Engineer: How does a nanobody grip a surface where aromatic rings and small nonpolar side chains lie among charged groups that are costly to bury? That is the problem posed by a site on the DUF3558 domain-containing protein from Mycobacteroides franklinii.

Target: MENNTCGCLAQARYGVTVAASNYTLDMDKKTYPDSSEFTINGRPARSFYLFQGNADTCAIDIAAPFGTYGVKVDSASGKFGDFPDCLTAARAHLDAFLPYFPA

Starting nanobody: EVQLVESGGGLVQPGGSLRLSCAASGVTGIIEAMGWFRQAPGKGREFVATHLPSSFGGRTNYADSVKGRFTISRDNAGNSVYLQMNSLRAEDTAVYYCLFELDDPLAPFRVLPYWGQGTQVTVSS

Analyst: All structures and outcomes here come from model predictions, not experiments. Each step mutates the binder and is compared with the working design, the best so far.

Engineer: What does F56I/R59E do in CDR2? F56 lies against target D74 and A76, while R59 forms a salt bridge with target D56 and hydrogen-bonds to the A76 backbone.

Analyst: Computed binding goes down, so the starting design stays. No reliable pose emerges, but a glutamate near those aspartates plausibly brings repulsion.

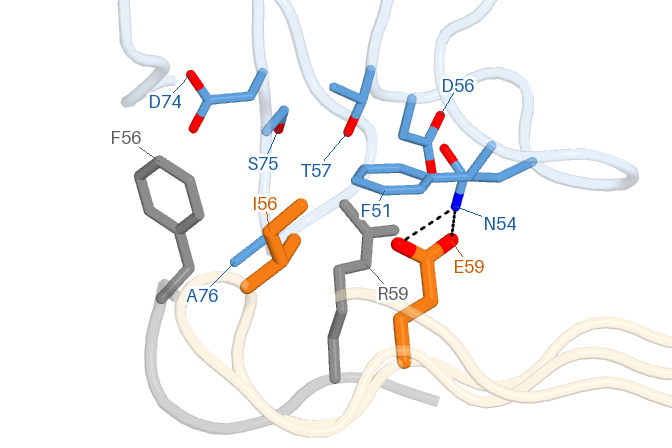
F56I/R59E near target D56, D74 and A76, with old side chains gray, new ones orange and target residues blue. Each close-up shows one of several predicted models, with close polar atoms joined by dashes; the text goes by what most predictions agree on, which may be fewer bonds.

Engineer: And R110F/V111I in CDR3? R110 touches target Y23 and pairs with D28 and D61; V111 rests on target F51.

Analyst: That is a large predicted loss. The variant's placement is uncertain, though leaving two carboxylates without their positive partner is a likely cost.

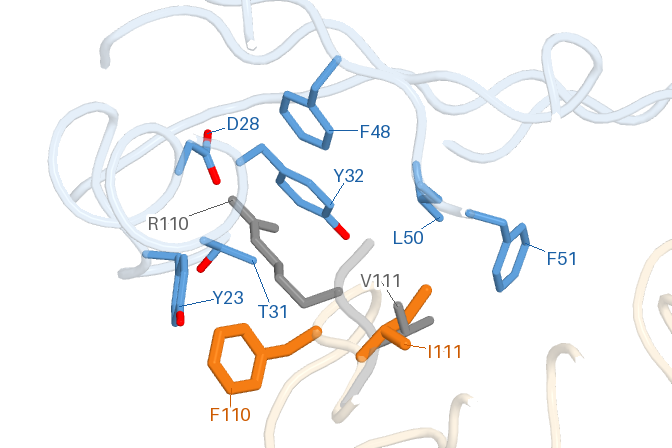
R110F/V111I overlaid on the earlier pose, near target Y23, D28 and F51.

Engineer: What about I30P/V111T? I30 in CDR1 has no stable contact, and V111 meets target F51.

Analyst: The pair is expected to hurt, and gives no dependable structure. Proline could distort CDR1, or threonine could weaken a nonpolar contact.

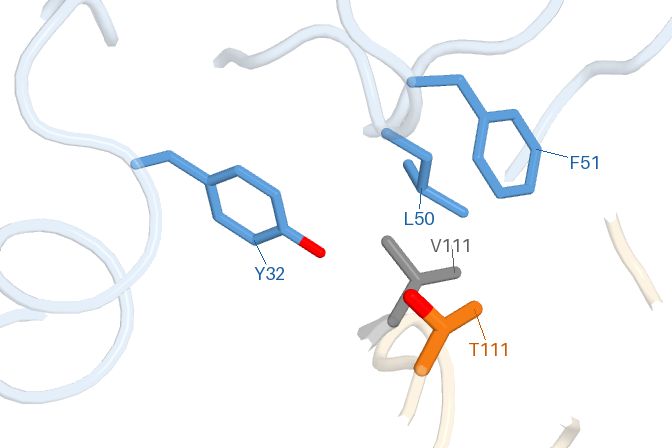
V111T beside target Y32, L50 and F51.

Engineer: L52 in CDR2 also leans on target F51. How does L52I fare?

Analyst: It is predicted to be tolerated, with no advantage, so leucine stays. Isoleucine keeps F51 and reaches target N54, suggesting that either branched hydrocarbon can do this job.

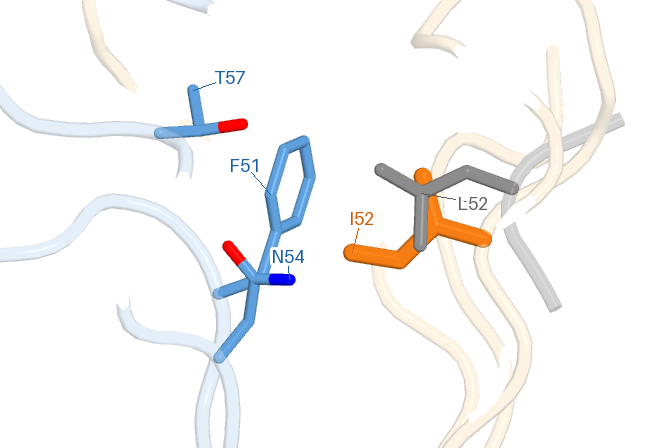
L52I with target F51, N54 and T57.

Engineer: E32 and A33 in CDR1 both touch that same ring. What happens with E32D/A33K?

Analyst: Computed binding drops sharply. There is no trustworthy pose, but aspartate shortens the reach, and lysine may force bulk and charge into a space suited to a methyl group.

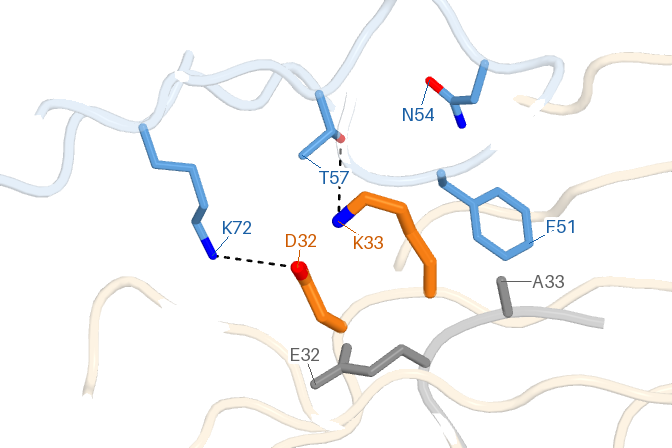
E32D/A33K near target F51, N54 and K72.

Engineer: Does G57S matter? This CDR2 glycine has no regular partner on the target.

Analyst: The prediction is essentially unchanged, and glycine stays. Serine only grazes target S75 and A76, probably too lightly to contribute.

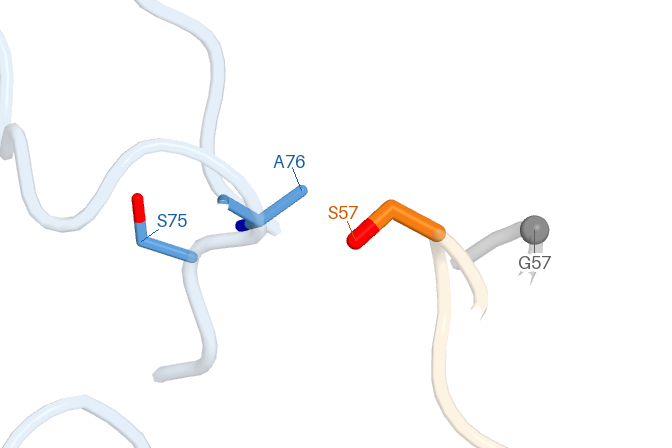
G57S near target S75 and A76, with the old binder overlaid on the new pose.

Engineer: Take E101D/F109P in CDR3. E101 touches target F51 and hydrogen-bonds to the Q52 backbone. F109 covers target strand residues including A19, F48, A59 and K72, and its backbone bonds to target Y32.

Analyst: This is predicted to be severely damaging, with no clear binding arrangement. Proline presumably gives up both the ring's packing and the backbone bond, while aspartate may fall short of Q52.

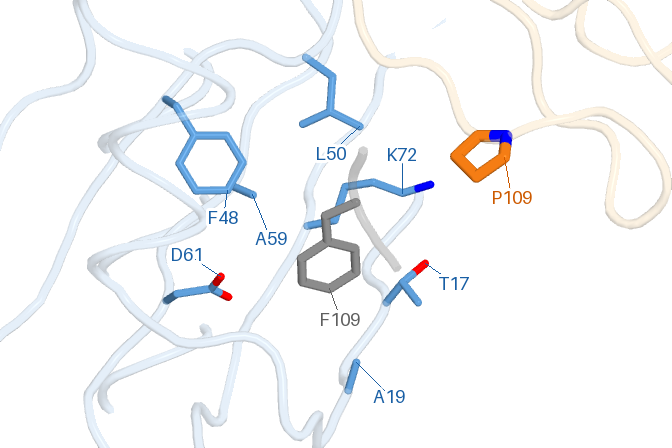
F109P overlaid on the earlier pose, near target A19, F48, A59 and K72.

Engineer: What of D104I/F109Y? D104 in CDR3 lacks a persistent contact, and F109 sits on that strand patch.

Analyst: It brings a large predicted gain and becomes the working design. I104 meets target Y23, while Y109 stays on the patch and hydrogen-bonds to target D61. Added nonpolar contact and a partner for the carboxylate could both help; this step cannot separate them.

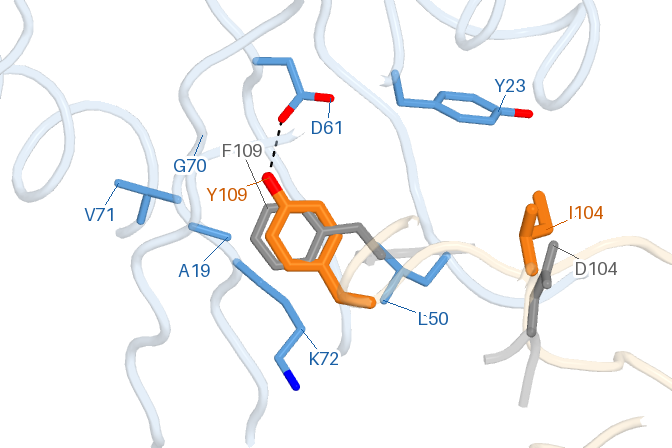
D104I/F109Y with target A19, Y23, D61 and K72.

Engineer: How about T50V/Y109I? T50 in CDR2 makes no consistent contact; Y109 has its strand packing and the bond to target D61.

Analyst: The variant badly underperforms in silico. Its pose is unresolved, but isoleucine has neither ring nor hydroxyl, which may account for much of the loss.

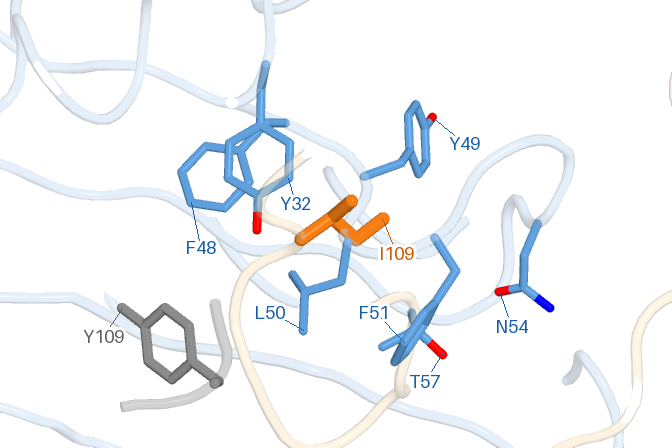
Y109I overlaid on the earlier pose, near target Y32, F48 and L50.

Engineer: And G29S, at a CDR1 glycine with no lasting hold on the target?

Analyst: Computed binding goes up, so S29 joins the working design. Serine finds no stable partner either, so contacts do not explain the gain. It might restrain a flexible loop.

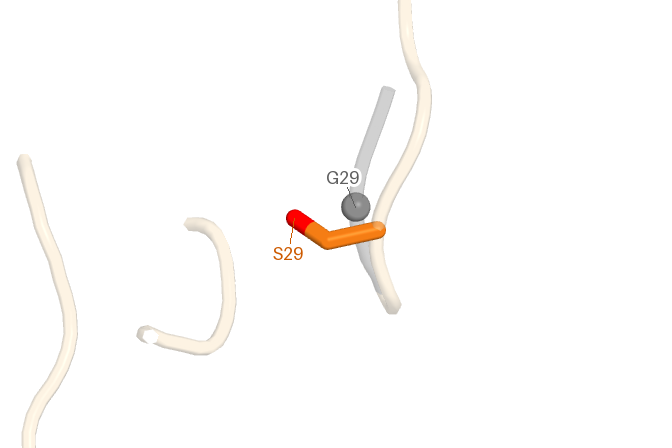
G29S, with no target residue near enough to draw.

Engineer: Consider A107S/V111T. A107 in CDR3 touches target Y23; V111 touches target F51, and its backbone hydrogen-bonds to target Y32.

Analyst: A large predicted loss follows. Those contacts survive, and T111 adds a bond to the backbone of target L50, but binder E101 stops packing against target Q52. Placing hydroxyls against aromatic rings may cost more in lost hydration than the new bond repays.

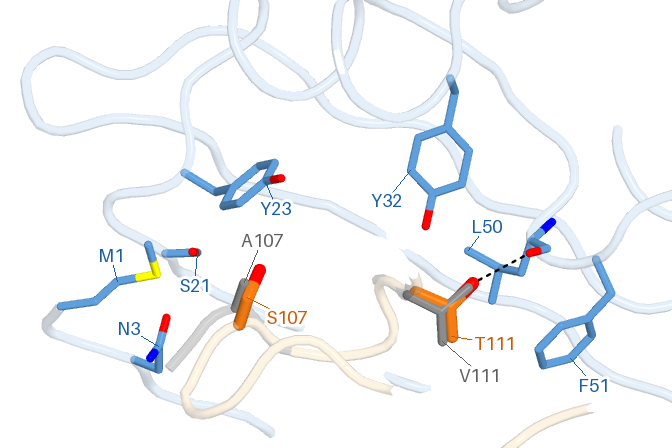
A107S/V111T with target Y23, Y32, L50 and F51.

Engineer: What comes of A33W/P108N? A33 adjoins target F51, and P108 in CDR3 lies on target A19.

Analyst: It is expected to hurt greatly. W33 touches target F51 and N54, while N108 keeps A19, reaches target N3 and T5, and hydrogen-bonds to S21. However, binder L52 loses F51. Tryptophan may crowd it out, and removing proline may loosen CDR3.

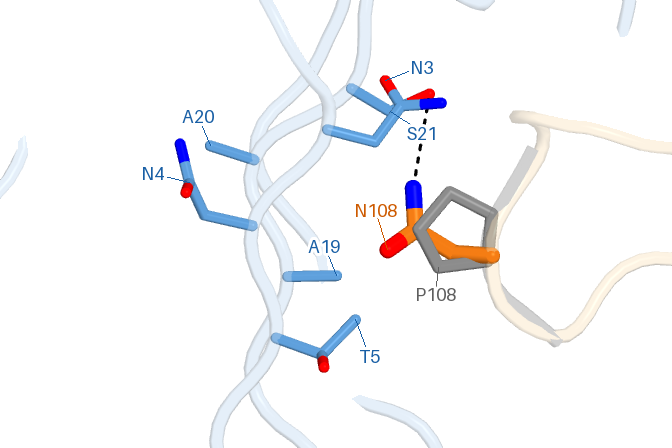
P108N with target N3, T5, A19 and S21.

Engineer: And A33I/R110M? A33 has its contact with target F51. R110 pairs with target D28 and D61, lies against Y23 and Y32, and hydrogen-bonds to T68.

Analyst: Computed binding falls steeply, and no pose is convincing. Methionine is long but neutral, so the missing salt bridges are a suspect, as is extra bulk at position 33.

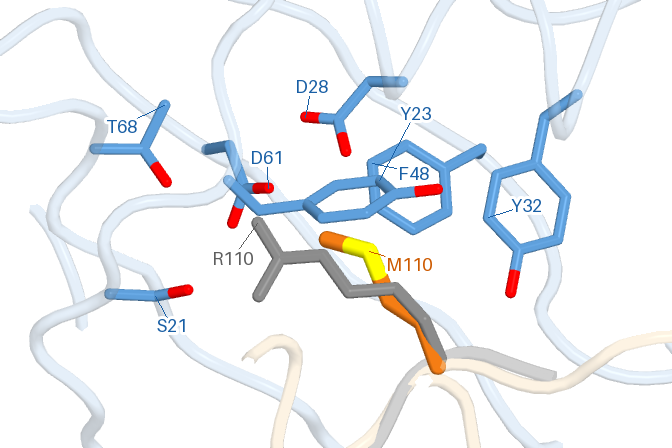
R110M among target Y23, D28, Y32, D61 and T68.

Engineer: What does Y109I/V111Y give? Y109 spans the strand patch and bonds to target D61; V111 engages target F51 and Y32.

Analyst: It is predicted to be highly damaging. Without a reliable structure, I can only infer that one position loses a useful ring while the other gains one it may have no room for.

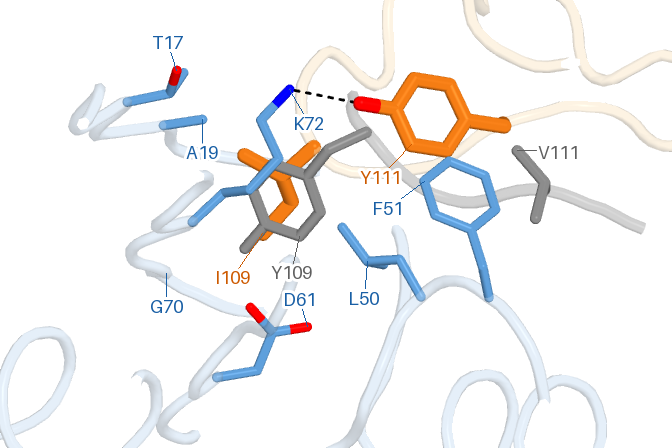
Y109I/V111Y near target A19, F51, D61 and K72.

Engineer: Suppose Y109L comes alone, replacing that same ring and its bond to target D61?

Analyst: It underperforms the working design in silico. Leucine touches target T17, A19, G70, V71 and K72, but loses F48, L50, A59 and the D61 bond. Binder F56 and R59 gain contacts elsewhere, yet hydrophobicity alone appears insufficient at 109.

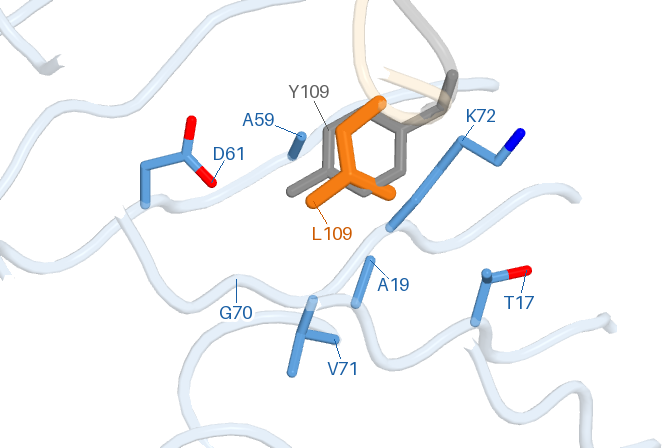
Y109L with target T17, A19, D61 and K72.

Engineer: Y109F removes just the hydroxyl that bonds to target D61. What is the result?

Analyst: A predicted loss, so tyrosine stays. Phenylalanine still covers target A19, A59 and K72, but contacts T17, V18, G70 and V71 instead of F48 and L50. This isolates a benefit from the hydroxyl, probably through bonding to D61 and positioning the ring.

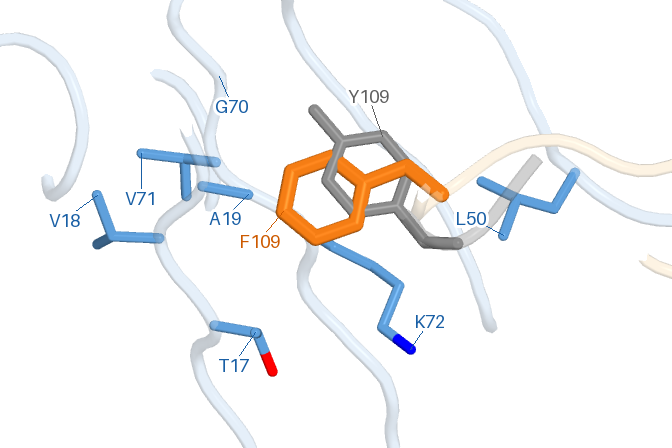
Y109F with target T17, V18, A19 and K72.

Engineer: How does A33S do, where alanine meets target F51?

Analyst: Computed binding holds level, and alanine is retained. Serine preserves the contact, suggesting that a small side chain fits here even when polar.

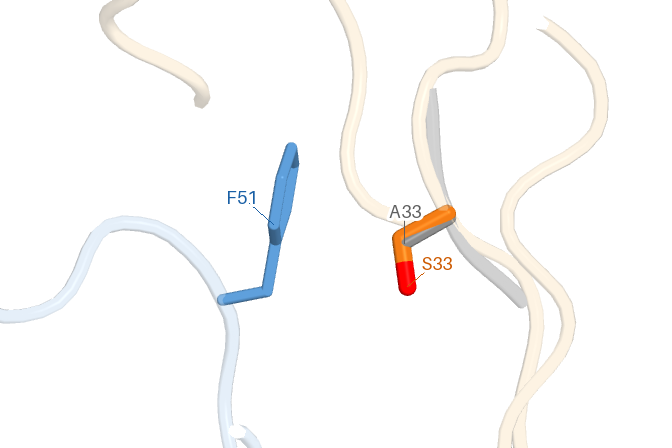
A33S beside target F51.

Engineer: What about L52Y/E101R? Both original residues touch target F51, and E101 also lies against target Q52 and bonds to its backbone.

Analyst: Together they are expected to hurt. Y52 keeps F51 and hydrogen-bonds to target N54. R101 touches target Y32 and F51 but abandons Q52, and binder Y109 loses target L50. Arginine cannot replace glutamate as a hydrogen-bond acceptor, which may outweigh the additions.

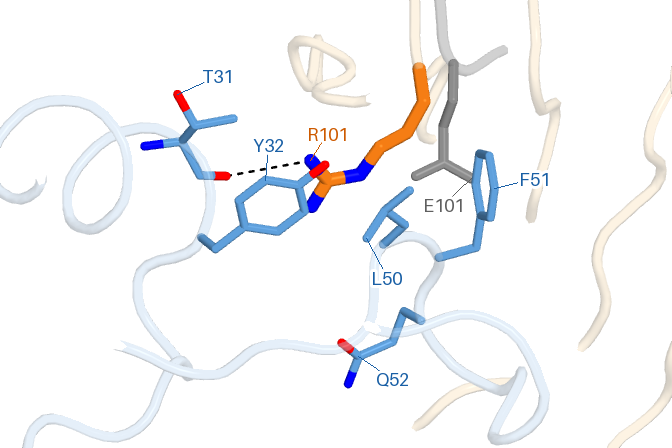
E101R with target Y32, F51 and Q52.

Engineer: And T50L/R110K? T50 now just brushes target Q52. R110 holds target D28 and D61, along with Y23, Y32 and T68.

Analyst: The pair is predicted to be advantageous and is carried forward. Binder L50 reaches target N54. K110 keeps both salt bridges and both tyrosine contacts, losing the T68 bond but adding target F48. Binder F56 and R59 gain contacts, while I104 leaves target Y23. Better packing with the charge preserved is a plausible reason, though neither mutation can take sole credit.

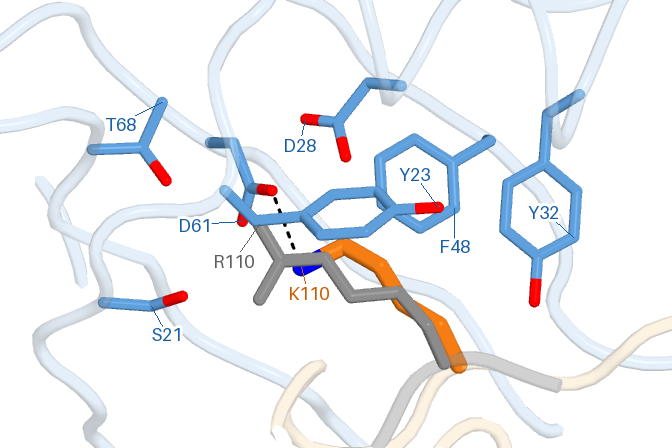
R110K among target Y23, D28, Y32, F48 and D61.

Engineer: Which design is best overall?

Analyst: The one carrying G29S/T50L/D104I/F109Y/R110K. It far outperforms the start in silico, and its interface is modelled with confidence.

Final nanobody: EVQLVESGGGLVQPGGSLRLSCAASGVTSIIEAMGWFRQAPGKGREFVALHLPSSFGGRTNYADSVKGRFTISRDNAGNSVYLQMNSLRAEDTAVYYCLFELDIPLAPYKVLPYWGQGTQVTVSS

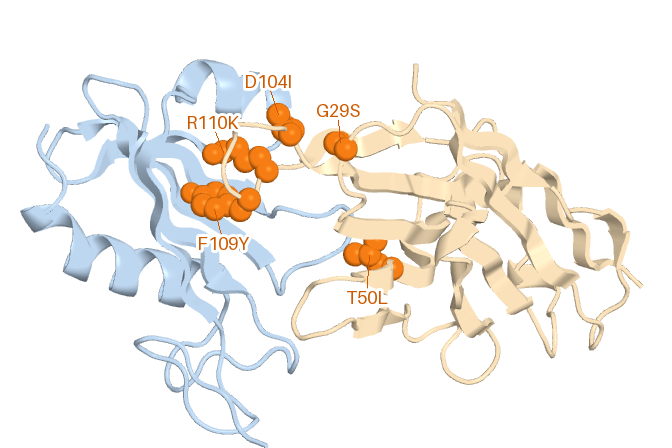
The final complex, with the target pale blue, the binder pale orange and side chains that differ from the start as orange spheres.

Engineer: So what does this target want from a binder?

Analyst: The predictions favor a CDR3 that combines packing with partners for the target's acids. That means tyrosine at 109, covering the strands and bonding to target D61, and a positive side chain at 110, reaching target D28 and D61.

They also favor surrounding target F51 with binder E32, a small residue at 33, leucine or isoleucine at 52, valine at 111, and E101, which also holds the target's Q52 backbone. In CDR2, F56 and R59 cover the region around target D74 and A76. Serine at 29 is expected to help without a stable contact, whereas the binder's L50 and I104 are supported only in combination with other mutations.

The predictions argue against losing the ring or hydroxyl at 109. Less certainly, since these mutations come in pairs, they disfavor a neutral 110, an acidic 59, bulk at 33, and replacing E101 or V111. Extra hydrogen bonds are no guarantee of a predicted gain when existing packing is lost.